# Substitutions in a nanobody against an Ectothiorhodospiraceae valyl-tRNA synthetase

The target, valyl-tRNA synthetase from Ectothiorhodospiraceae (possibly one domain of it): MKMTREYGEGQNIITAYGGGGVQVNQVAHHESVVVLPDQLIPQWPVSRVDDLKLEALEPVLALSPEIVLLGTGPTLRWPPREVLYAIRAQGIGLEVMDTSAACRTYNIVMGEGRRVAAVLLIPG

The starting nanobody (VHH): QLQLVESGGGLVQAGGSMRLSCAASGSVRYYAMGWHRQAPGKQRELVAAIRYGTIKYDDSVKGRFTISRDNTKNTVYLQMNSLKVEDTAVYYCARSVTFTSTKKYWGQGTQVTVSS

Backbone model:
Amino acid sequence: MKMTREYGEGQNIITAYGGGGVQVNQVAHHESVVVLPDQLIPQWPVSRVDDLKLEALEPVLALSPEIVLLGTGPTLRWPPREVLYAIRAQGIGLEVMDTSAACRTYNIVMGEGRRVAAVLLIPG
Amino acid sequence: QLQLVESGGGLVQAGGSMRLSCAASGSVRYYAMGWHRQAPGKQRELVAAIRYGTIKYDDSVKGRFTISRDNTKNTVYLQMNSLKVEDTAVYYCARSVTFTSTKKYWGQGTQVTVSS
């Protein structure tokens, strides 16, 4: 998928999704990746939402996003309830969707100037 | 508040071995953990770092030093073999989100002195 929206310099944009991966600033990622406007966490070690534990998200939440977009892979799958409740209890918005939708939503929300973290699961 | 406590430093003869430990008060599993060193009059420099299955070493220590971690004990180790006088430094443990993150949490350091 090709995204043509113009974004500010120095920010991470998601430029493609497909072929088993996500392209961020023309760099392909074939393993799970976390994308923030000013930071990238490549090779993130959770590939399936069912395996997602709150501890794995700790480095992401420490970056103080106002919203987390959880891209759960090719289809929407809900994370464990403990993870959902823990994030929301911290006053952090959480939206759960498939990874393709998370890629599109990230660019929109980032373009609105919001502090967004896209946690993009890419199953192997 | 994250605390990193280094231990295991001391005096060692050149050619000898030493193992440093870094006990973290929080998780190490999902972070980049590193050992840095600062010799007198020099800048603090990366020695070794580990993130998940990826390990990096400075060229001056490759083949001699081994970084490892125990995620259940929140502890990171640096095994130092074939020590040289130029390895003399204060060694610091650091935690960051990625290898390239500028924000790092530092321990207080442990002195390693290698005598000829």

The site on the target comprised a helical stretch (Glu55, Ala56, Glu58, Pro59, Ala62, Leu63), a strand (Gln39, Leu40, Ile41) and loop residues (Glu31, Pro42, Gln43, Pro45, Ser64). It thus mixed nonpolar surface with acidic and other polar groups. Numbering is sequential along each chain and follows no antibody scheme.

All structures and outcomes here were computed, and none was measured in an experiment. Each round made substitutions in the working design, meaning the best nanobody so far, and was judged against it.

## Round 1: p.Tyr30Asn

The substitution p.Tyr30Asn was predicted to impair binding. Tyr30, in the nanobody's first binding loop (CDR1), had rested against target Pro45, Glu55, Ala56 and Pro59. The variant could not be placed reliably, but a short polar amide probably covered this largely nonpolar patch less well than an aromatic ring.

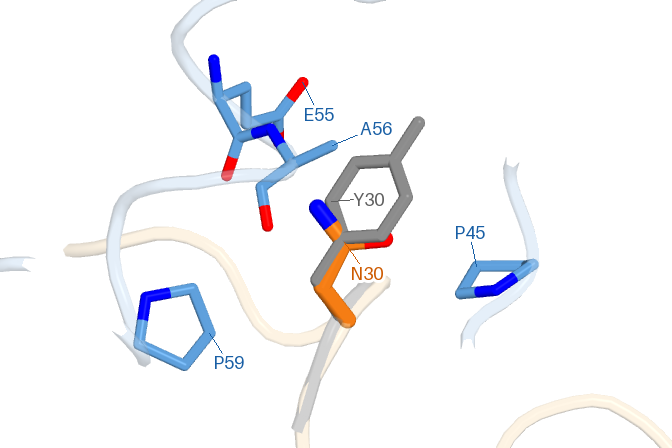
The p.Tyr30Asn variant laid onto the earlier pose, with the old side chain gray, the new one orange, and target Pro45, Glu55, Ala56 and Pro59 blue. Each close-up shows one of several predicted models, with close polar atoms joined by dashes; the text follows the consensus of the predictions, so the two can differ.

## Round 2: p.Ser27Asn, p.Tyr31Lys and p.Thr98Lys

With p.Ser27Asn, p.Tyr31Lys and p.Thr98Lys, the modelled interface deteriorated. In CDR1, Ser27 had hydrogen-bonded to target Glu55, while Tyr31 had bonded to Glu58 and packed against it and Pro59. Thr98 in CDR3 had touched target Ile41. No dependable pose emerged; the lysines may have sacrificed packing without finding acidic partners.

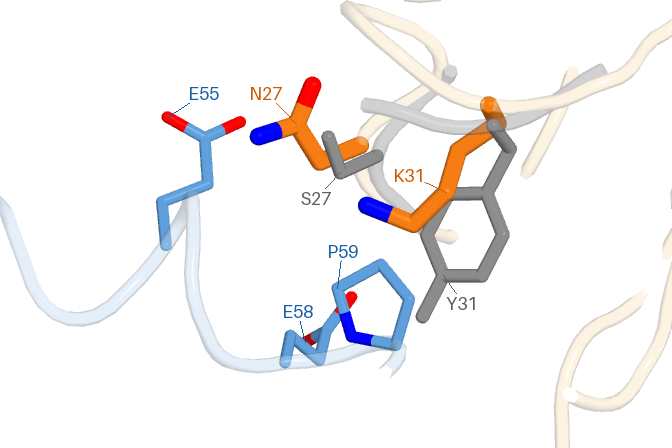
Substitutions p.Tyr31Lys and p.Ser27Asn, overlaid on the earlier pose beside target Glu55, Glu58 and Pro59.

## Round 3: p.Tyr30Lys, p.Val97Arg and p.Thr98Phe

Together, p.Tyr30Lys, p.Val97Arg and p.Thr98Phe were predicted to be damaging. Tyr30 and Val97 of CDR3 had both met target Pro59, while Val97 and Thr98 had shared target Ile41. The new contacts were uncertain. Putting charges against nonpolar surface was a plausible cost, since they must shed water, but no single substitution could be blamed.

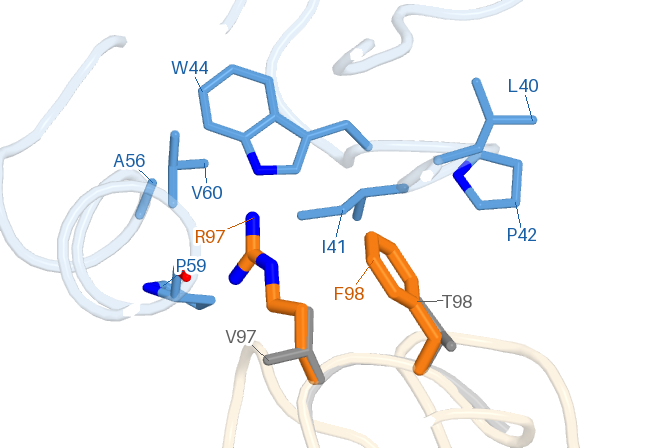
Substitutions p.Thr98Phe and p.Val97Arg on the earlier pose, among target residues including Ile41, Trp44 and Pro59.

## Round 4: p.Tyr31Arg

On its own, p.Tyr31Arg was predicted to impair binding. Arginine could in principle have paired with target Glu58, the tyrosine's hydrogen-bond partner, but no trustworthy placement supported this. Opposite charge apparently did not make up for a ring lying against target Glu58 and Pro59.

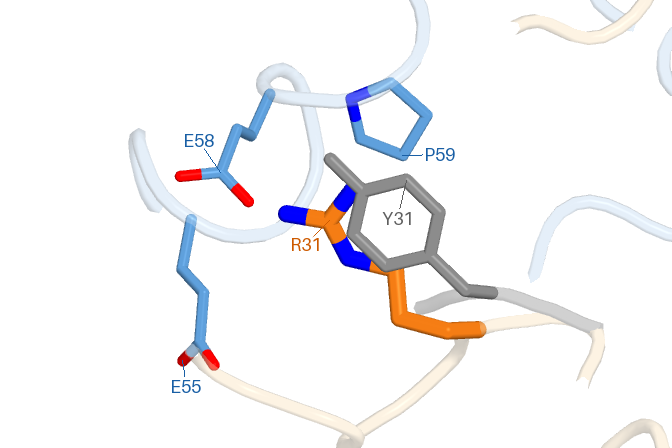
The p.Tyr31Arg variant superimposed on the earlier pose, with target Glu55, Glu58 and Pro59.

## Round 5: p.Ser27Tyr, p.Tyr30Asn and p.Thr54Glu

The modelled interface deteriorated under p.Ser27Tyr, p.Tyr30Asn and p.Thr54Glu. Ser27 had bonded to target Glu55, whereas Thr54 in CDR2 had only grazed target Gln43. The variant's position was unresolved. Asn30 had already been unfavorable alone and may explain the result; its companions did not rescue it.

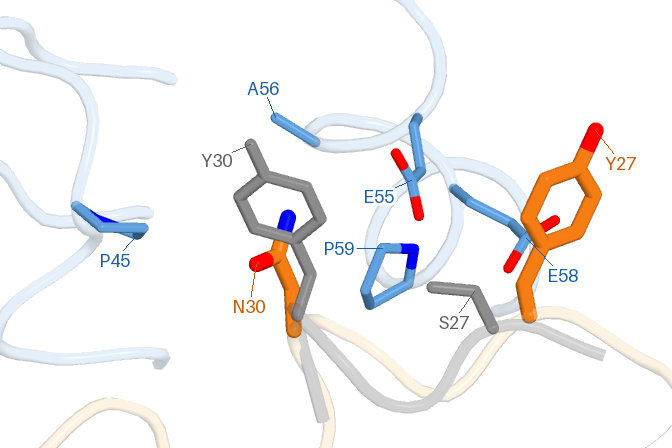
Substitutions p.Tyr30Asn and p.Ser27Tyr on the earlier pose, near target Pro45, Glu55, Ala56, Glu58 and Pro59.

## Round 6: p.Tyr30Val

The substitution p.Tyr30Val was predicted to be damaging. Valine is nonpolar, but probably too short to reach from the target's Pro45 loop to its helix as tyrosine had. Its contacts could not be established, though the outcome suggested that hydrophobicity alone was insufficient here.

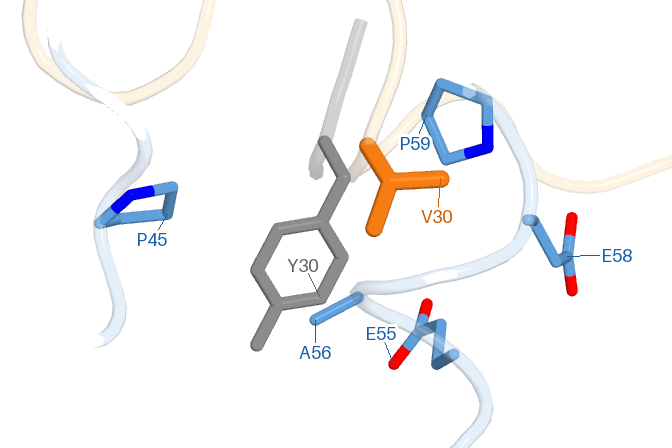
Close-up of p.Tyr30Val with target Pro45, Glu55, Ala56, Glu58 and Pro59.

## Round 7: p.Ser27Gly, p.Tyr31Ser and p.Tyr52Arg

Combining p.Ser27Gly, p.Tyr31Ser and p.Tyr52Arg was predicted to impair binding. This removed the serine side chain beside target Glu55, the ring on Glu58 and Pro59, and the CDR2 ring on Pro45. Lost packing was a likely cause, although the model offered no firm pose and the effects could not be separated.

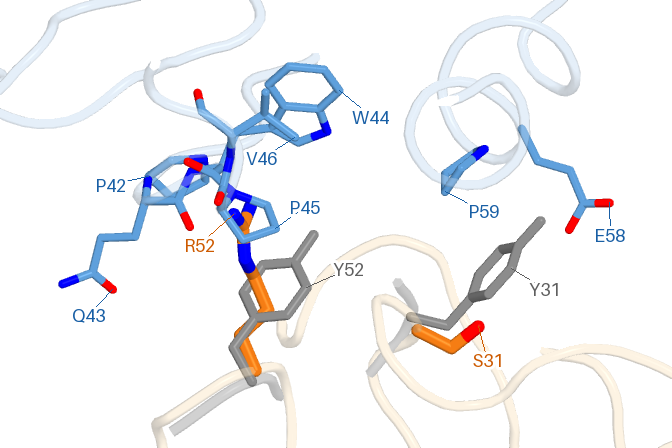
Substitutions p.Tyr31Ser and p.Tyr52Arg on the earlier pose, with target residues including Pro45, Glu58 and Pro59.

## Round 8: p.Arg51Ser

After p.Arg51Ser, the modelled interface deteriorated. Arg51 in CDR2 had hydrogen-bonded to the backbone of target Pro42. Serine can also donate a hydrogen bond but presumably lacked the reach, a point the uncertain structure could not settle.

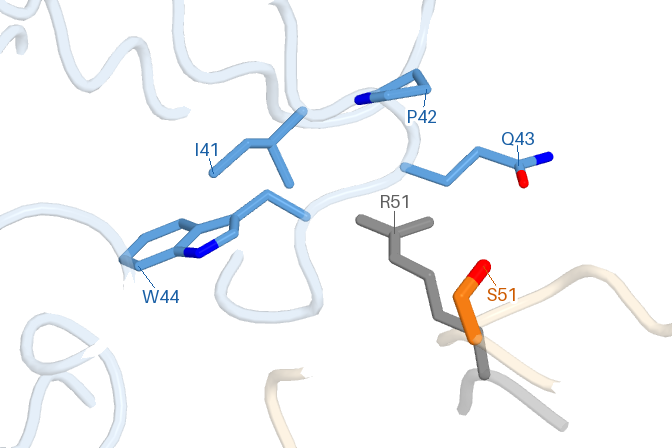
Close-up of p.Arg51Ser with target Ile41, Pro42, Gln43 and Trp44.

## Round 9: p.Ser27Arg

The substitution p.Ser27Arg was predicted to be tolerated, ranking about level with the working design, and was not kept. Serine's hydrogen bond to target Glu55 therefore seemed dispensable or replaceable. Arginine might have paired with that glutamate, but the pose was too doubtful to tell.

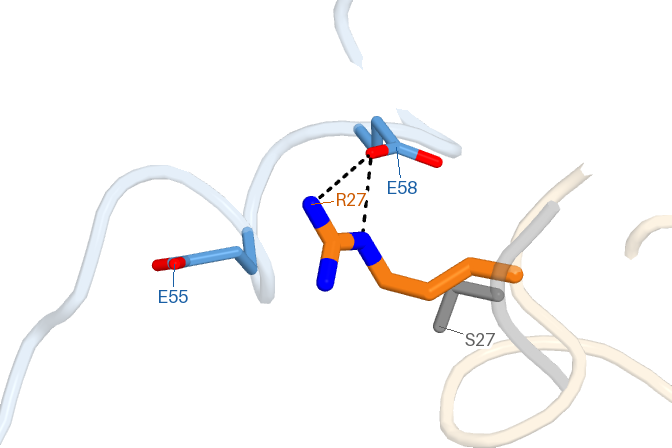
Close-up of p.Ser27Arg with target Glu55 and Glu58.

## Round 10: p.Tyr31His

Introducing p.Tyr31His was predicted to be damaging. Histidine retained a ring and the ability to hydrogen-bond, yet gave no reliable placement. Being smaller and more polar than tyrosine, it may have covered target Pro59 and the carbon portion of Glu58 less well.

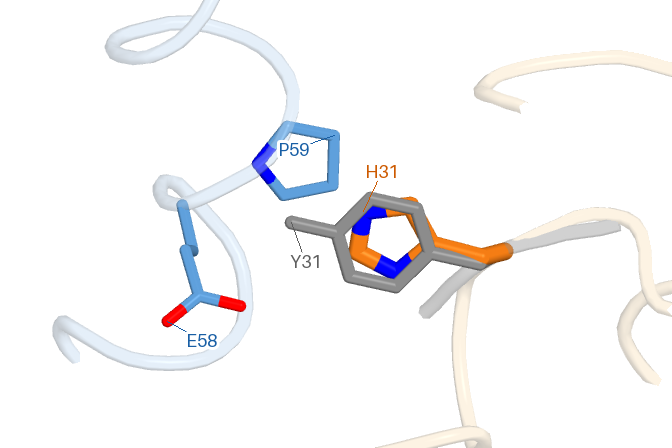
The p.Tyr31His variant overlaid on the earlier pose, with target Glu58 and Pro59.

## Round 11: p.Val28Ile, p.Arg29Lys and p.Arg51Phe

The set p.Val28Ile, p.Arg29Lys and p.Arg51Phe was predicted to impair binding, so the starting sequence remained the working design. In CDR1, Val28 had made no consistent contact and Arg29 had only brushed target Glu55. The new arrangement was unclear. Suspicion fell mainly on Phe51, whose side chain cannot hydrogen-bond to target Pro42, though it was not tested alone.

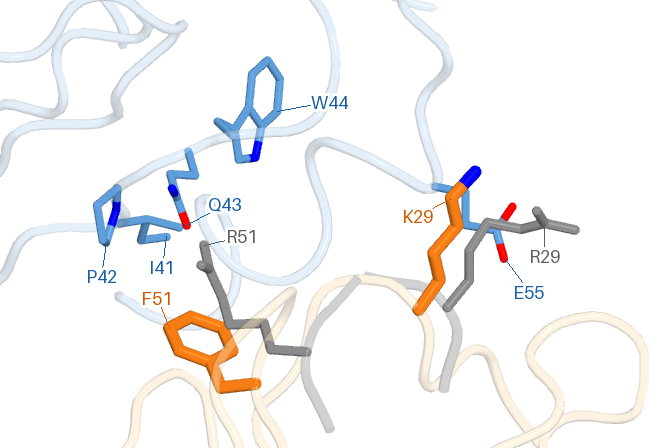
Substitutions p.Arg51Phe and p.Arg29Lys with target Ile41, Pro42, Gln43, Trp44 and Glu55.

## Round 12: p.Gly53Arg

The substitution p.Gly53Arg was predicted to improve binding greatly and entered the working design. Gly53 in CDR2 had lacked any stable contact, whereas Arg53 formed a salt bridge with Glu31 in a target loop. The gain probably came from reaching an additional acidic partner without giving up a useful side chain.

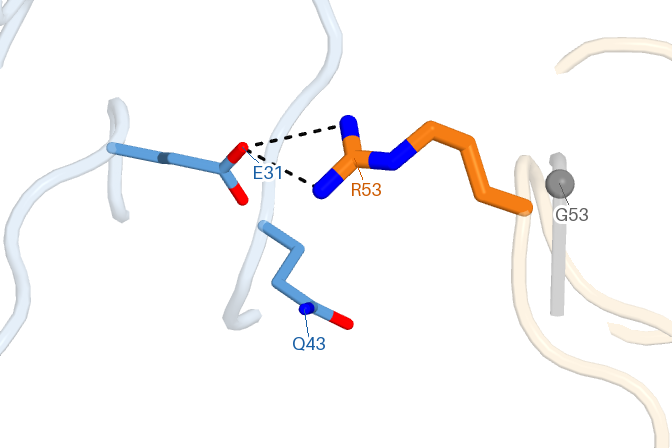
Close-up of p.Gly53Arg with target Glu31 and Gln43.

## Round 13: p.Arg51Tyr

When p.Arg51Tyr was made in the new working design, the modelled interface deteriorated sharply. Arg51 had still been bonded to the backbone of target Pro42, and the variant had no convincing pose. Tyrosine's rigid ring probably could not present a donor as flexible arginine had, and nearby Arg53 did not compensate.

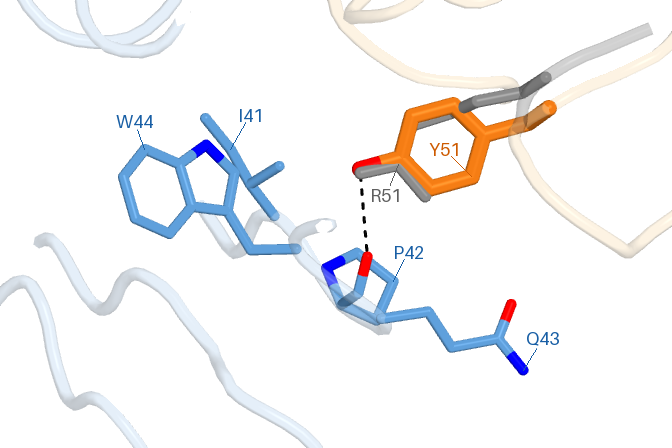
Close-up of p.Arg51Tyr with target Ile41, Pro42, Gln43 and Trp44.

## Round 14: p.Ser27Arg, p.Tyr30Asn and p.Tyr52Phe

Jointly, p.Ser27Arg, p.Tyr30Asn and p.Tyr52Phe were predicted to be severely damaging. New contacts could not be assigned. Arg27 had earlier been tolerated, and Phe52 preserved a ring of the kind that had met target Pro45. The likeliest cause was therefore the loss of Tyr30's packing between target Pro45 and the helix.

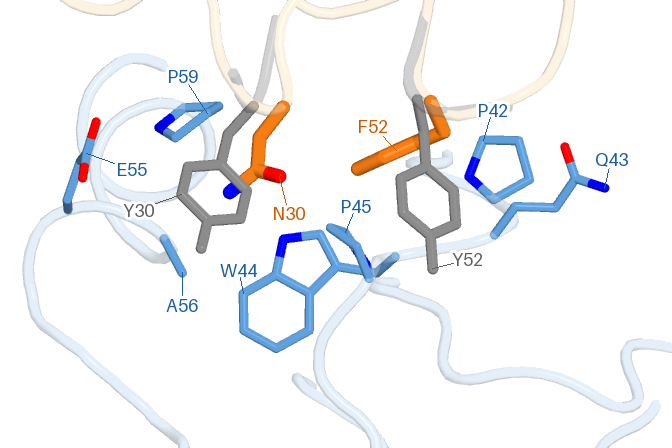
Substitutions p.Tyr30Asn and p.Tyr52Phe on the earlier pose, with target residues including Pro45, Glu55, Ala56 and Pro59.

## Round 15: p.Tyr31Phe, p.Tyr52Pro and p.Val97Pro

The combination of p.Tyr31Phe, p.Tyr52Pro and p.Val97Pro was predicted to be advantageous and was carried forward. In the Arg53 design, Tyr31 had touched only target Pro59, with no hydrogen bond to Glu58, so its hydroxyl was probably expendable. Phe31 packed against both residues. Pro52 maintained the contact with target Pro45. Val97 had lain against target Ile41, Pro59 and Leu63, and Pro97 exchanged Ile41 for Ala62.

Elsewhere, Arg29 gained packing against target Glu55, Arg53 met target Gln43, and Thr98 formed a hydrogen bond to target Gln39. Proline restricts the backbone and may have held CDR2 and CDR3 in suitable shapes, but the benefit could be credited only to the whole set.

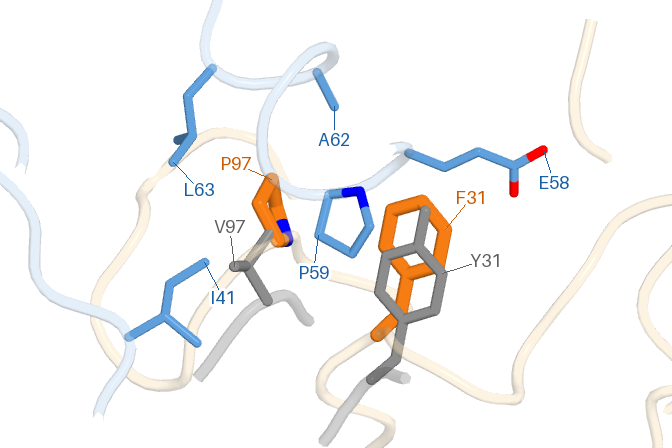
Substitutions p.Val97Pro and p.Tyr31Phe with target Ile41, Glu58, Pro59, Ala62 and Leu63.

## Round 16: p.Tyr30Asp

The substitution p.Tyr30Asp was predicted to impair binding severely. Tyr30 had continued to cover target Pro45, Glu55, Ala56 and Pro59. The variant could not be positioned with confidence, but aspartate probably lost that packing and may also have been repelled by Glu55.

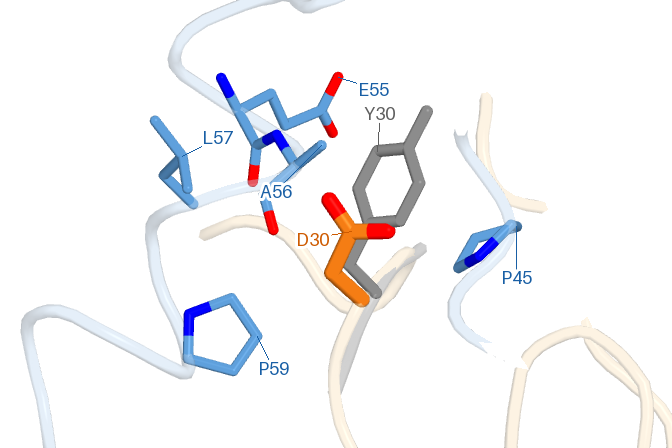
The p.Tyr30Asp variant laid onto the earlier pose, with target Pro45, Glu55, Ala56, Leu57 and Pro59.

## The resulting design and the target's preferences

The best design overall: QLQLVESGGGLVQAGGSMRLSCAASGSVRYFAMGWHRQAPGKQRELVAAIRPRTIKYDDSVKGRFTISRDNTKNTVYLQMNSLKVEDTAVYYCARSPTFTSTKKYWGQGTQVTVSS

It carried p.Tyr31Phe, p.Tyr52Pro, p.Gly53Arg and p.Val97Pro. Its interface was confidently modelled, and it was predicted to bind far better than the starting nanobody.

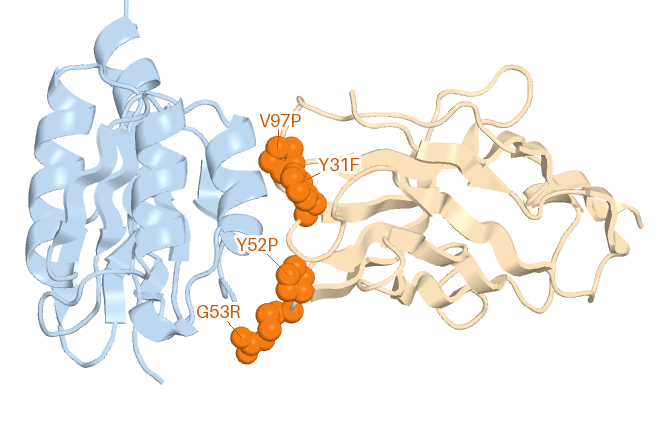
The whole final complex, with the target pale blue, the nanobody pale orange and the side chains that differ from the start as orange spheres.

The predictions favored nonpolar coverage of target Pro45 and the helix around Pro59. Nanobody position 30 did best with tyrosine, and position 31 with a large, uncharged ring, either tyrosine or phenylalanine. Prolines suited positions 52 and 97, at least together and alongside Phe31.

Around that center, they favored polar side chains able to reach specific partners: Arg51 for the backbone of target Pro42, and Arg53 for target Glu31, the only gain traced to a single substitution. The final model also held a salt bridge from Arg29 to target Glu55, and hydrogen bonds from Thr98 and Thr100 to target Gln39 and from Lys103 to target Ser64, none tested in isolation. Nanobody position 27 accepted serine or arginine in the starting design.

The predictions argued against small or charged residues at nanobody position 30, arginine or histidine at 31, and replacing Arg51. Although the site was acidic, they favored added positive charge only where it reached a glutamate and left the aromatic packing intact.